Mutating an antibody Fv against a DUF4124 domain-containing protein

The target was a DUF4124 domain-containing protein from Gammaproteobacteria: MRRWVLTFSLLMVIAPSHAQIYRWTDEQGRVHFGERPGQGAEQVEVNPQIIERDAQVRQREQNLRRIMDVRSEERAAEQLKLTEQRNRQRAQCDAFRRQLAQLDKRVFRYEEDASGRQIEVDRKRVEARKAELTTLVQERC

The starting Fv had a heavy chain (HC) and a light chain (LC), each numbered sequentially: VH: QVQLVQSGAEVKKPGASVKVSCKASGYTFSDSRMHWVRQAPGQGLEWMGYISANLLLIKYNEKFKGKATMTSDTSASTAYMELSSLRSDDTAVYYCARSLWLPANLLDYWGQGTTVTVSS VL: DIVMTQSPSTLSASVGDRVTITCKASQSVDDFLAWYQQKPGKAPKLLISDADTLQSGVPSRFSGSGSGTEFTLTISSLQPDDFATYFCQQEKSSPVTFGQGTKLEIK

Backbone model:
Amino acid sequence: MRRWVLTFSLLMVIAPSHAQIYRWTDEQGRVHFGERPGQGAEQVEVNPQIIERDAQVRQREQNLRRIMDVRSEERAAEQLKLTEQRNRQRAQCDAFRRQLAQLDKRVFRYEEDASGRQIEVDRKRVEARKAELTTLVQERC
Amino acid sequence: QVQLVQSGAEVKKPGASVKVSCKASGYTFSDSRMHWVRQAPGQGLEWMGYISANLLLIKYNEKFKGKATMTSDTSASTAYMELSSLRSDDTAVYYCARSLWLPANLLDYWGQGTTVTVSS
Amino acid sequence: DIVMTQSPSTLSASVGDRVTITCKASQSVDDFLAWYQQKPGKAPKLLISDADTLQSGVPSRFSGSGSGTEFTLTISSLQPDDFATYFCQQEKSSPVTFGQGTKLEIK
């Protein structure tokens, strides 16, 4: 994370002719700088204005990366929420179907009364409960 | 023995929230529904909804959607109801009541009630 | 919503009287009807389920009848312990609804 200012002090090694820096764009649209020109290269004069432009470009790139990072985090949070919602719905629907299967398989059912004594559950109650669960499956699954 | 023990009385100011607890014992908490019923002073009983842990299901009376939030902690055998944005007409006794999975809406055991008083 | 209407709202009676409380549903609830007793400062207590099924420990002087839309709770010989407020409740569908209550007072 060190910011290197390419200084004309590296290029100021005394030569009035200055080392020649060329700028060119490759086939992918990437910008290159170097001492050996590629096709379509243009000579770049190193001066304080050029150094300031490079700093502005880096700042814009950092800002873009921060925006993209925030959007990526927002998308990840949304995907997690959707996954949790689907998992909750699946678990609920499995629970409904398990209870329906239990009601279909029981020959005798009983519940405790207020005193803790077992009583046989009315068939009418079983059918009402099956109808409720069937509706829940239809509505939520 | 089936027992429902509710949290103690609460005095709140308008705009506050309150969370009432209902601790169940003597049965398998997840095999039943926990209902909440309101009774304003001198008034009748008003069903607020239920939570079913094993069905992952919460059913609210439409009147209390947005006012009440029902949750539970199955490991603690405890149901909770939170009332938000309290107003003076939320002053009431709040009961929890159990139903078995069959019959699903018969309230066979009740908590002792929690008095919530909202006054300015 | 199924509206449950009780009558009377208040009933004055003496020990030994036979009393009847009526509950009317706005639509059929079959026999999915419960009766509760509530004493001052106490939670309601379940008395009767399925319109006519007496809960264990409830005295036999209590009875229920009816189906569809009209139901009755009867106390055949009123005792001092029976002065309370009584509620009916339909258990057929959500939302669960109660009658407005009948206060049974000593005459």

Every structure and outcome here was a computed prediction, and nothing was measured.

1. The first mutant, HC A104Q, was predicted to be tolerated, so the starting design remained the incumbent, our best so far. In CDR-H3, alanine had rested against target Arg129. The longer, polar glutamine lay against target Glu111 instead, but the binding pose also differed, so this was more than a local exchange of partners.

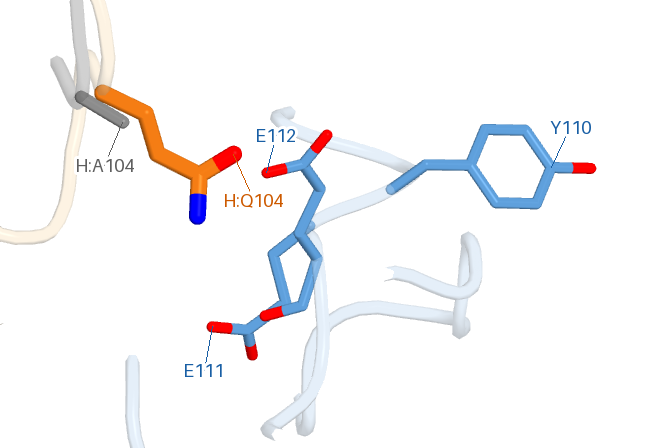
HC A104Q is shown near target Tyr110, Glu111 and Glu112, with the old binder laid onto the new pose, the old side chain gray, the new one orange and target residues blue. These views use one predicted model apiece and draw its polar contacts as dashes; only those that persist from model to model count as bonds in the text.

2. Together, HC R33H, L57N and L100N were predicted to be damaging. HC Arg33 in CDR-H1 had formed a salt bridge with target Glu132, despite the like charge of target Arg129 nearby. HC Leu57 in CDR-H2 had packed against target Leu136, while HC Leu100 in CDR-H3 had no consistent partner. The mutant could not be placed reliably. Losing a charge pair or a hydrophobic contact could explain that, but we cannot single out one mutation.

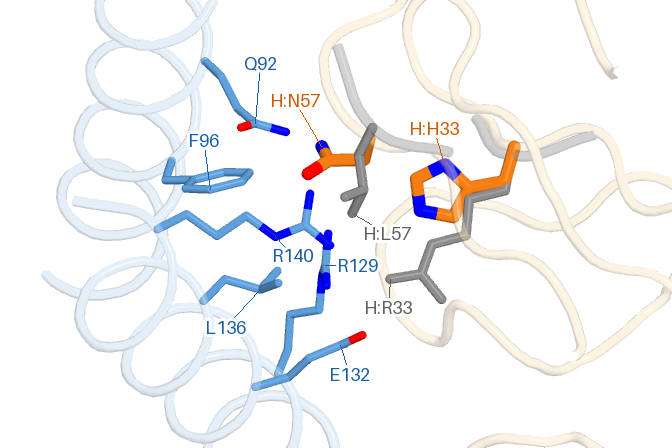
HC L57N and R33H are overlaid on the earlier pose, near target Arg129, Glu132 and Leu136.

3. HC Y109E, at the end of CDR-H3, was tolerated in the prediction and was not kept. Neither tyrosine nor glutamate held a steady contact with the target. Elsewhere, HC Trp101 gained a hydrogen bond to target Gln99 and HC Leu102 left target Val126, apparently an even trade.

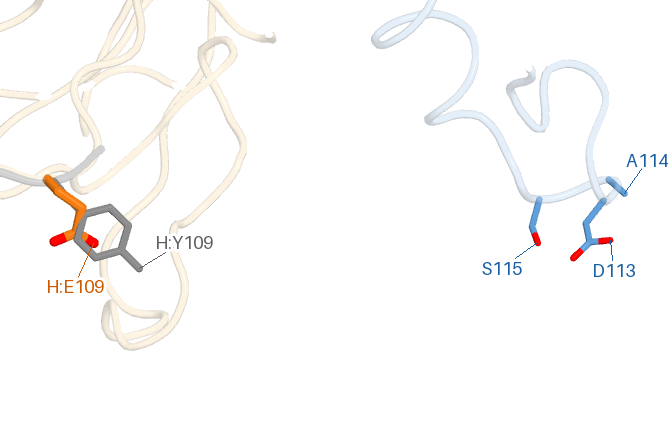
HC Y109E is shown with target Asp113, Ala114 and Ser115.

4. For HC L55I, in CDR-H2, the predicted effect was damaging. Leucine had nestled against target Ala95, Phe96 and Gln99, and with isoleucine no convincing pose emerged. Notice that the two are similarly hydrophobic, but isoleucine branches closer to the backbone. This patch probably depended on shape as well as greasiness.

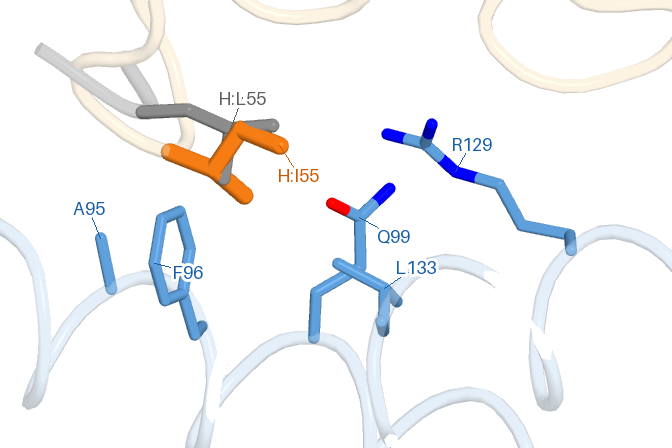
HC L55I is shown among target Ala95, Phe96, Gln99 and Leu133.

5. HC P103S was predicted to be advantageous and became the incumbent. Serine lay against target Arg125, just as proline had. Its CDR-H3 neighbour, HC Leu102, gained a backbone hydrogen bond to target Arg129, while HC Leu55 lost contact with target Ala95. Proline's ring restricts the backbone, so removing it may have let the loop settle better against the target helix.

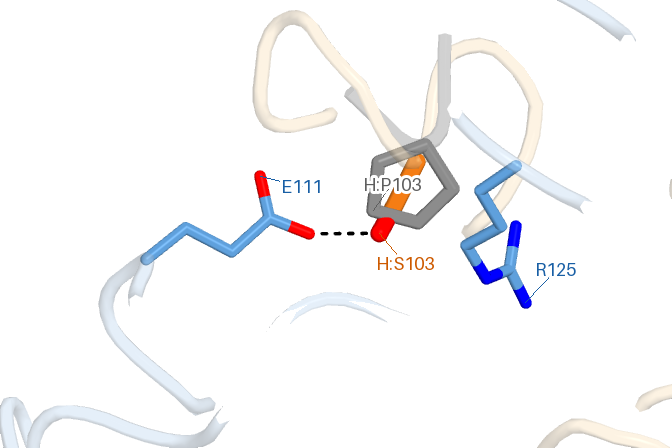
HC P103S is shown beside target Glu111 and Arg125.

6. Next came HC A104L, predicted to be tolerated, which left the incumbent in place. Where alanine had touched only target Arg129, leucine also reached target Arg125 and Ala128. Both it and HC Trp101 gained backbone hydrogen bonds to target Arg129. However, HC Leu102 lost its bond and packing with that arginine, and HC Trp101 left target Leu103. The gains and losses seem to have cancelled.

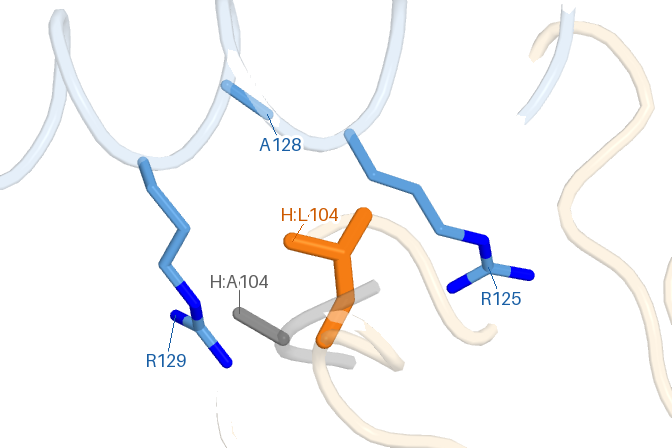
HC A104L is shown with target Arg125, Ala128 and Arg129.

7. The combination of HC N54F, HC L102P and LC E91D was predicted to be severely damaging. HC Asn54 in CDR-H2 had only grazed target Ala95 and Gln99. HC Leu102, though, had packed against target Phe108, Val121, Val126 and Arg129, and LC Glu91 in CDR-L3 had formed a salt bridge with target Arg125. No reliable pose remained. Proline may have distorted the loop, aspartate may have fallen short, or phenylalanine may have crowded the interface; none was tried alone.

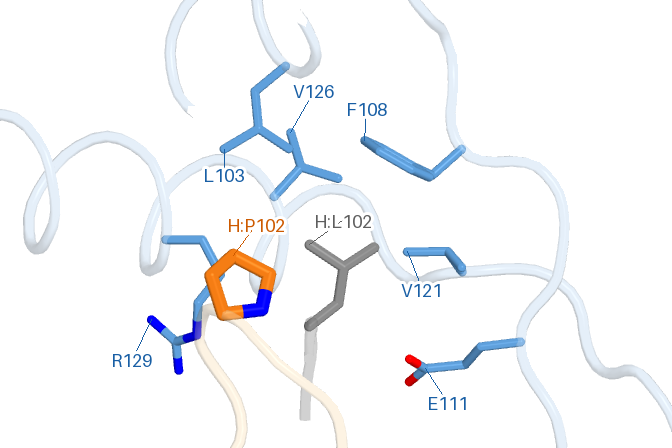
HC L102P is overlaid on the earlier pose, among target Phe108, Val121, Val126 and Arg129.

8. The prediction for HC L56G was damaging. This CDR-H2 leucine had leaned on target Ala91 and Gln92, with a backbone hydrogen bond to the latter, and the glycine mutant could not be positioned with confidence. Glycine removes the side chain and loosens the backbone, and either could have unsettled the loop.

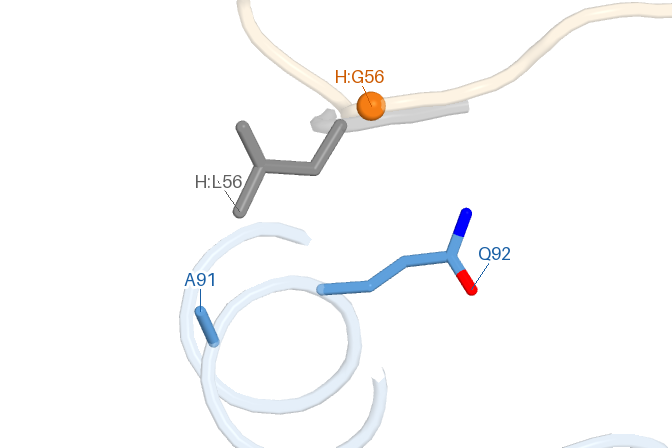
HC L56G is shown next to target Ala91 and Gln92.

9. HC L100R, HC A104L and LC T53K were jointly predicted to be advantageous, and all three entered the incumbent. HC Leu100 had by now come to lie against target Glu111 and Glu112. Arginine kept the contact with target Glu111 and added a salt bridge to it, a natural match for an acidic strand. HC Leu104 made the same contacts as in mutant 6, with similar shifts around it, and HC Ser103 gained a backbone hydrogen bond to target Arg125. LC position 53, in CDR-L2, had no steady partner before or after. Since HC A104L alone had been neutral, the salt bridge is a tempting explanation, but it was never isolated.

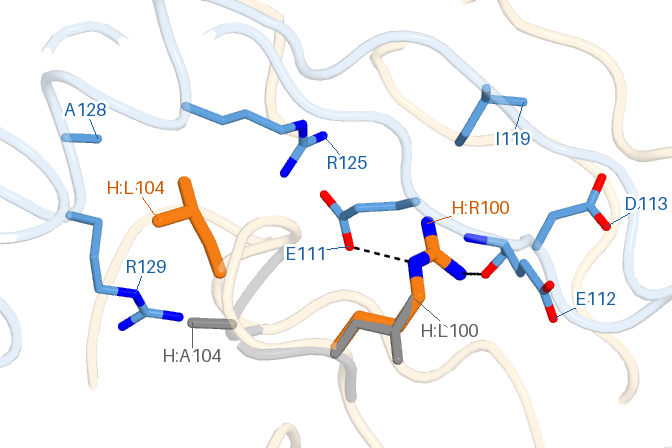
HC L100R and A104L are shown with target Glu111, Glu112, Arg125, Ala128 and Arg129.

10. LC P95S, in CDR-L3, was advantageous in the prediction and was carried forward. Neither proline nor serine made steady contact with the target, so the contacts did not explain this result.

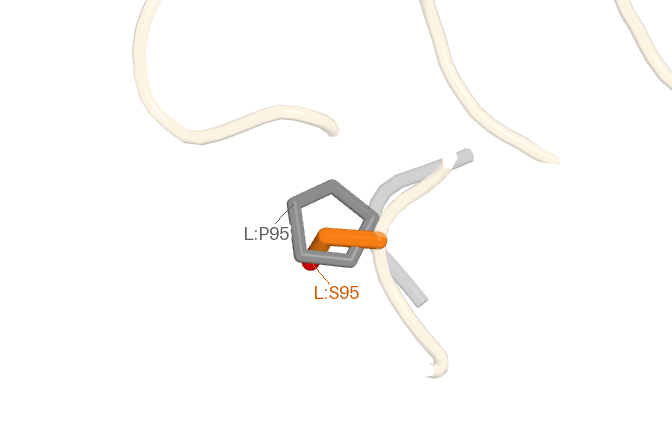
LC P95S is shown with no target residue close enough to draw.

11. A mutant carrying HC I58T, S103F and L104A was predicted to be damaging. At HC position 103, phenylalanine packed against target Val121 and Arg125 but lacked serine's backbone hydrogen bond. HC Ala104 still touched target Arg129, but lost the backbone bond to it and the contact with target Ala128. HC Thr58 in CDR-H2 brushed target Arg140, where isoleucine had had no steady partner. Among other shifts, HC Val2 lost its backbone bond with target Ala114. New packing perhaps failed to repay the lost hydrogen bonds, though the blame could not be divided.

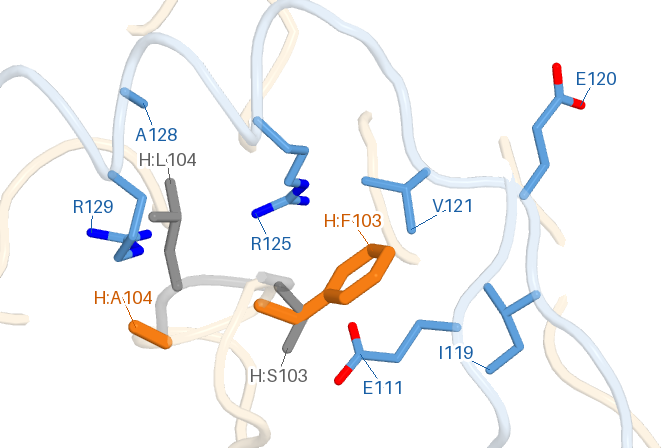
HC S103F and L104A are shown near target Val121, Arg125, Ala128 and Arg129.

12. With HC R33G, HC S103Y and LC S56D, the predicted effect was severely damaging. Glycine gave up the salt bridge to target Glu132. Tyrosine lay against target Glu111 and Arg125, while the backbone hydrogen bonds at HC positions 103 and 104 disappeared again. In CDR-L2, aspartate turned a hydrogen bond with target Arg117 into a salt bridge, but also sat near the like charge of target Asp113. Any of the three mutations could have contributed.

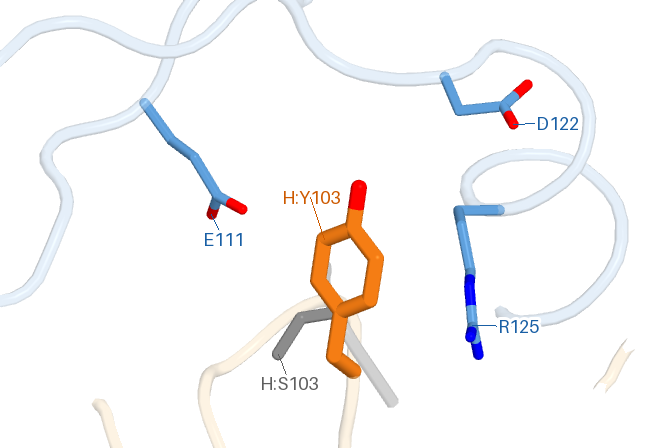
HC S103Y is shown with target Glu111, Asp122 and Arg125.

13. LC F32G was predicted to be damaging. The CDR-L1 ring had rested on target Lys124 and Arg125, whose long side chains offer a nonpolar surface beneath their charges. Glycine made no lasting contact. HC Trp101 found new packing, but it and HC Ser103 lost their backbone bonds to the target helix, suggesting that the ring had also helped keep CDR-H3 seated.

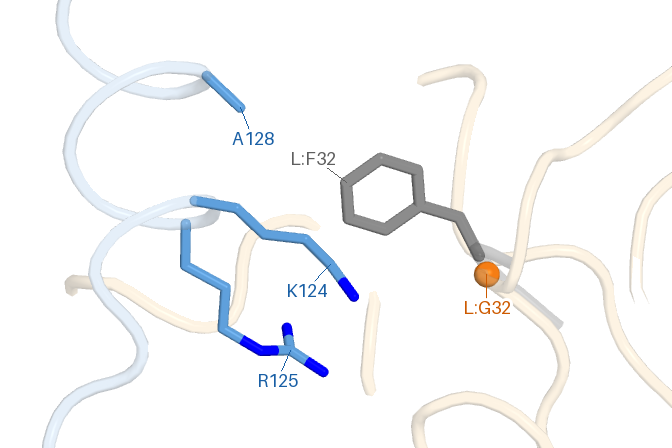
LC F32G is shown beside target Lys124, Arg125 and Ala128.

14. HC L57G came out as severely damaging in the prediction. In the incumbent, this leucine only skimmed target Gln92, Leu136 and Arg140, yet without it no dependable pose was found. Such light contacts hardly explained so large an effect; glycine may have made CDR-H2 too flexible.

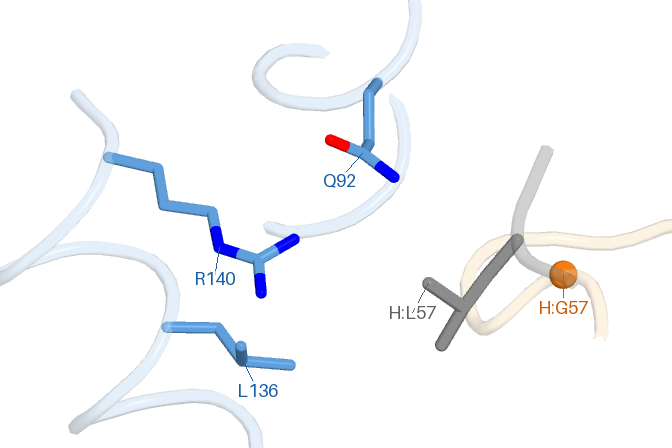
HC L57G is shown near target Gln92, Leu136 and Arg140.

The best design overall was therefore mutant 10, carrying HC L100R, P103S and A104L with LC T53K and P95S: VH: QVQLVQSGAEVKKPGASVKVSCKASGYTFSDSRMHWVRQAPGQGLEWMGYISANLLLIKYNEKFKGKATMTSDTSASTAYMELSSLRSDDTAVYYCARSRWLSLNLLDYWGQGTTVTVSS VL: DIVMTQSPSTLSASVGDRVTITCKASQSVDDFLAWYQQKPGKAPKLLISDADKLQSGVPSRFSGSGSGTEFTLTISSLQPDDFATYFCQQEKSSSVTFGQGTKLEIK

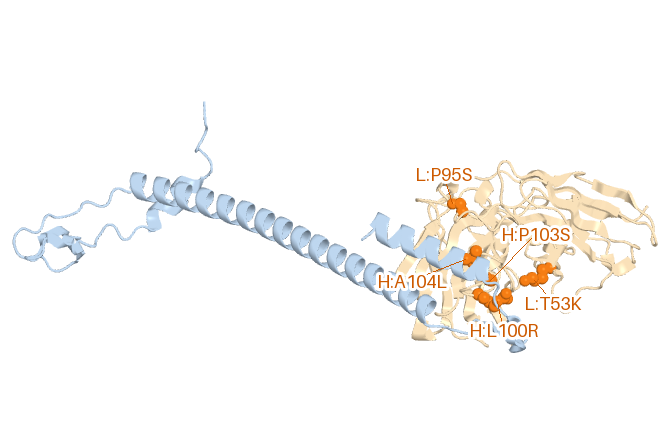
The whole final complex is shown with the target pale blue, the binder pale orange and the side chains that differ from the start as orange spheres.

This design was predicted to be far better than the start, with moderate confidence in its interface. So what did the predictions favor? At the centre, they favored a CDR-H3 making backbone hydrogen bonds to target Arg125 and Arg129, with a small serine at HC position 103 among hydrophobic HC Trp101, Leu102 and Leu104, although position 104 accepted other residues. On either side, they favored an aromatic LC Phe32 against target Lys124 and Arg125, and leucines at HC positions 55 to 57 along the target's helices.

Complementary charges completed the modelled interface, though none was tested alone: HC Arg33 with target Glu132, HC Arg100 with target Glu111, and LC Asp31, Asp50 and Glu91 with the target's Lys124 and Arg125 patch.

The predictions argued against glycine at HC positions 56 and 57 or LC position 32, and against isoleucine at HC position 55. More tentatively, because these mutations came in groups, they disfavored aromatic residues at HC position 103, proline at HC position 102, and replacing HC Arg33.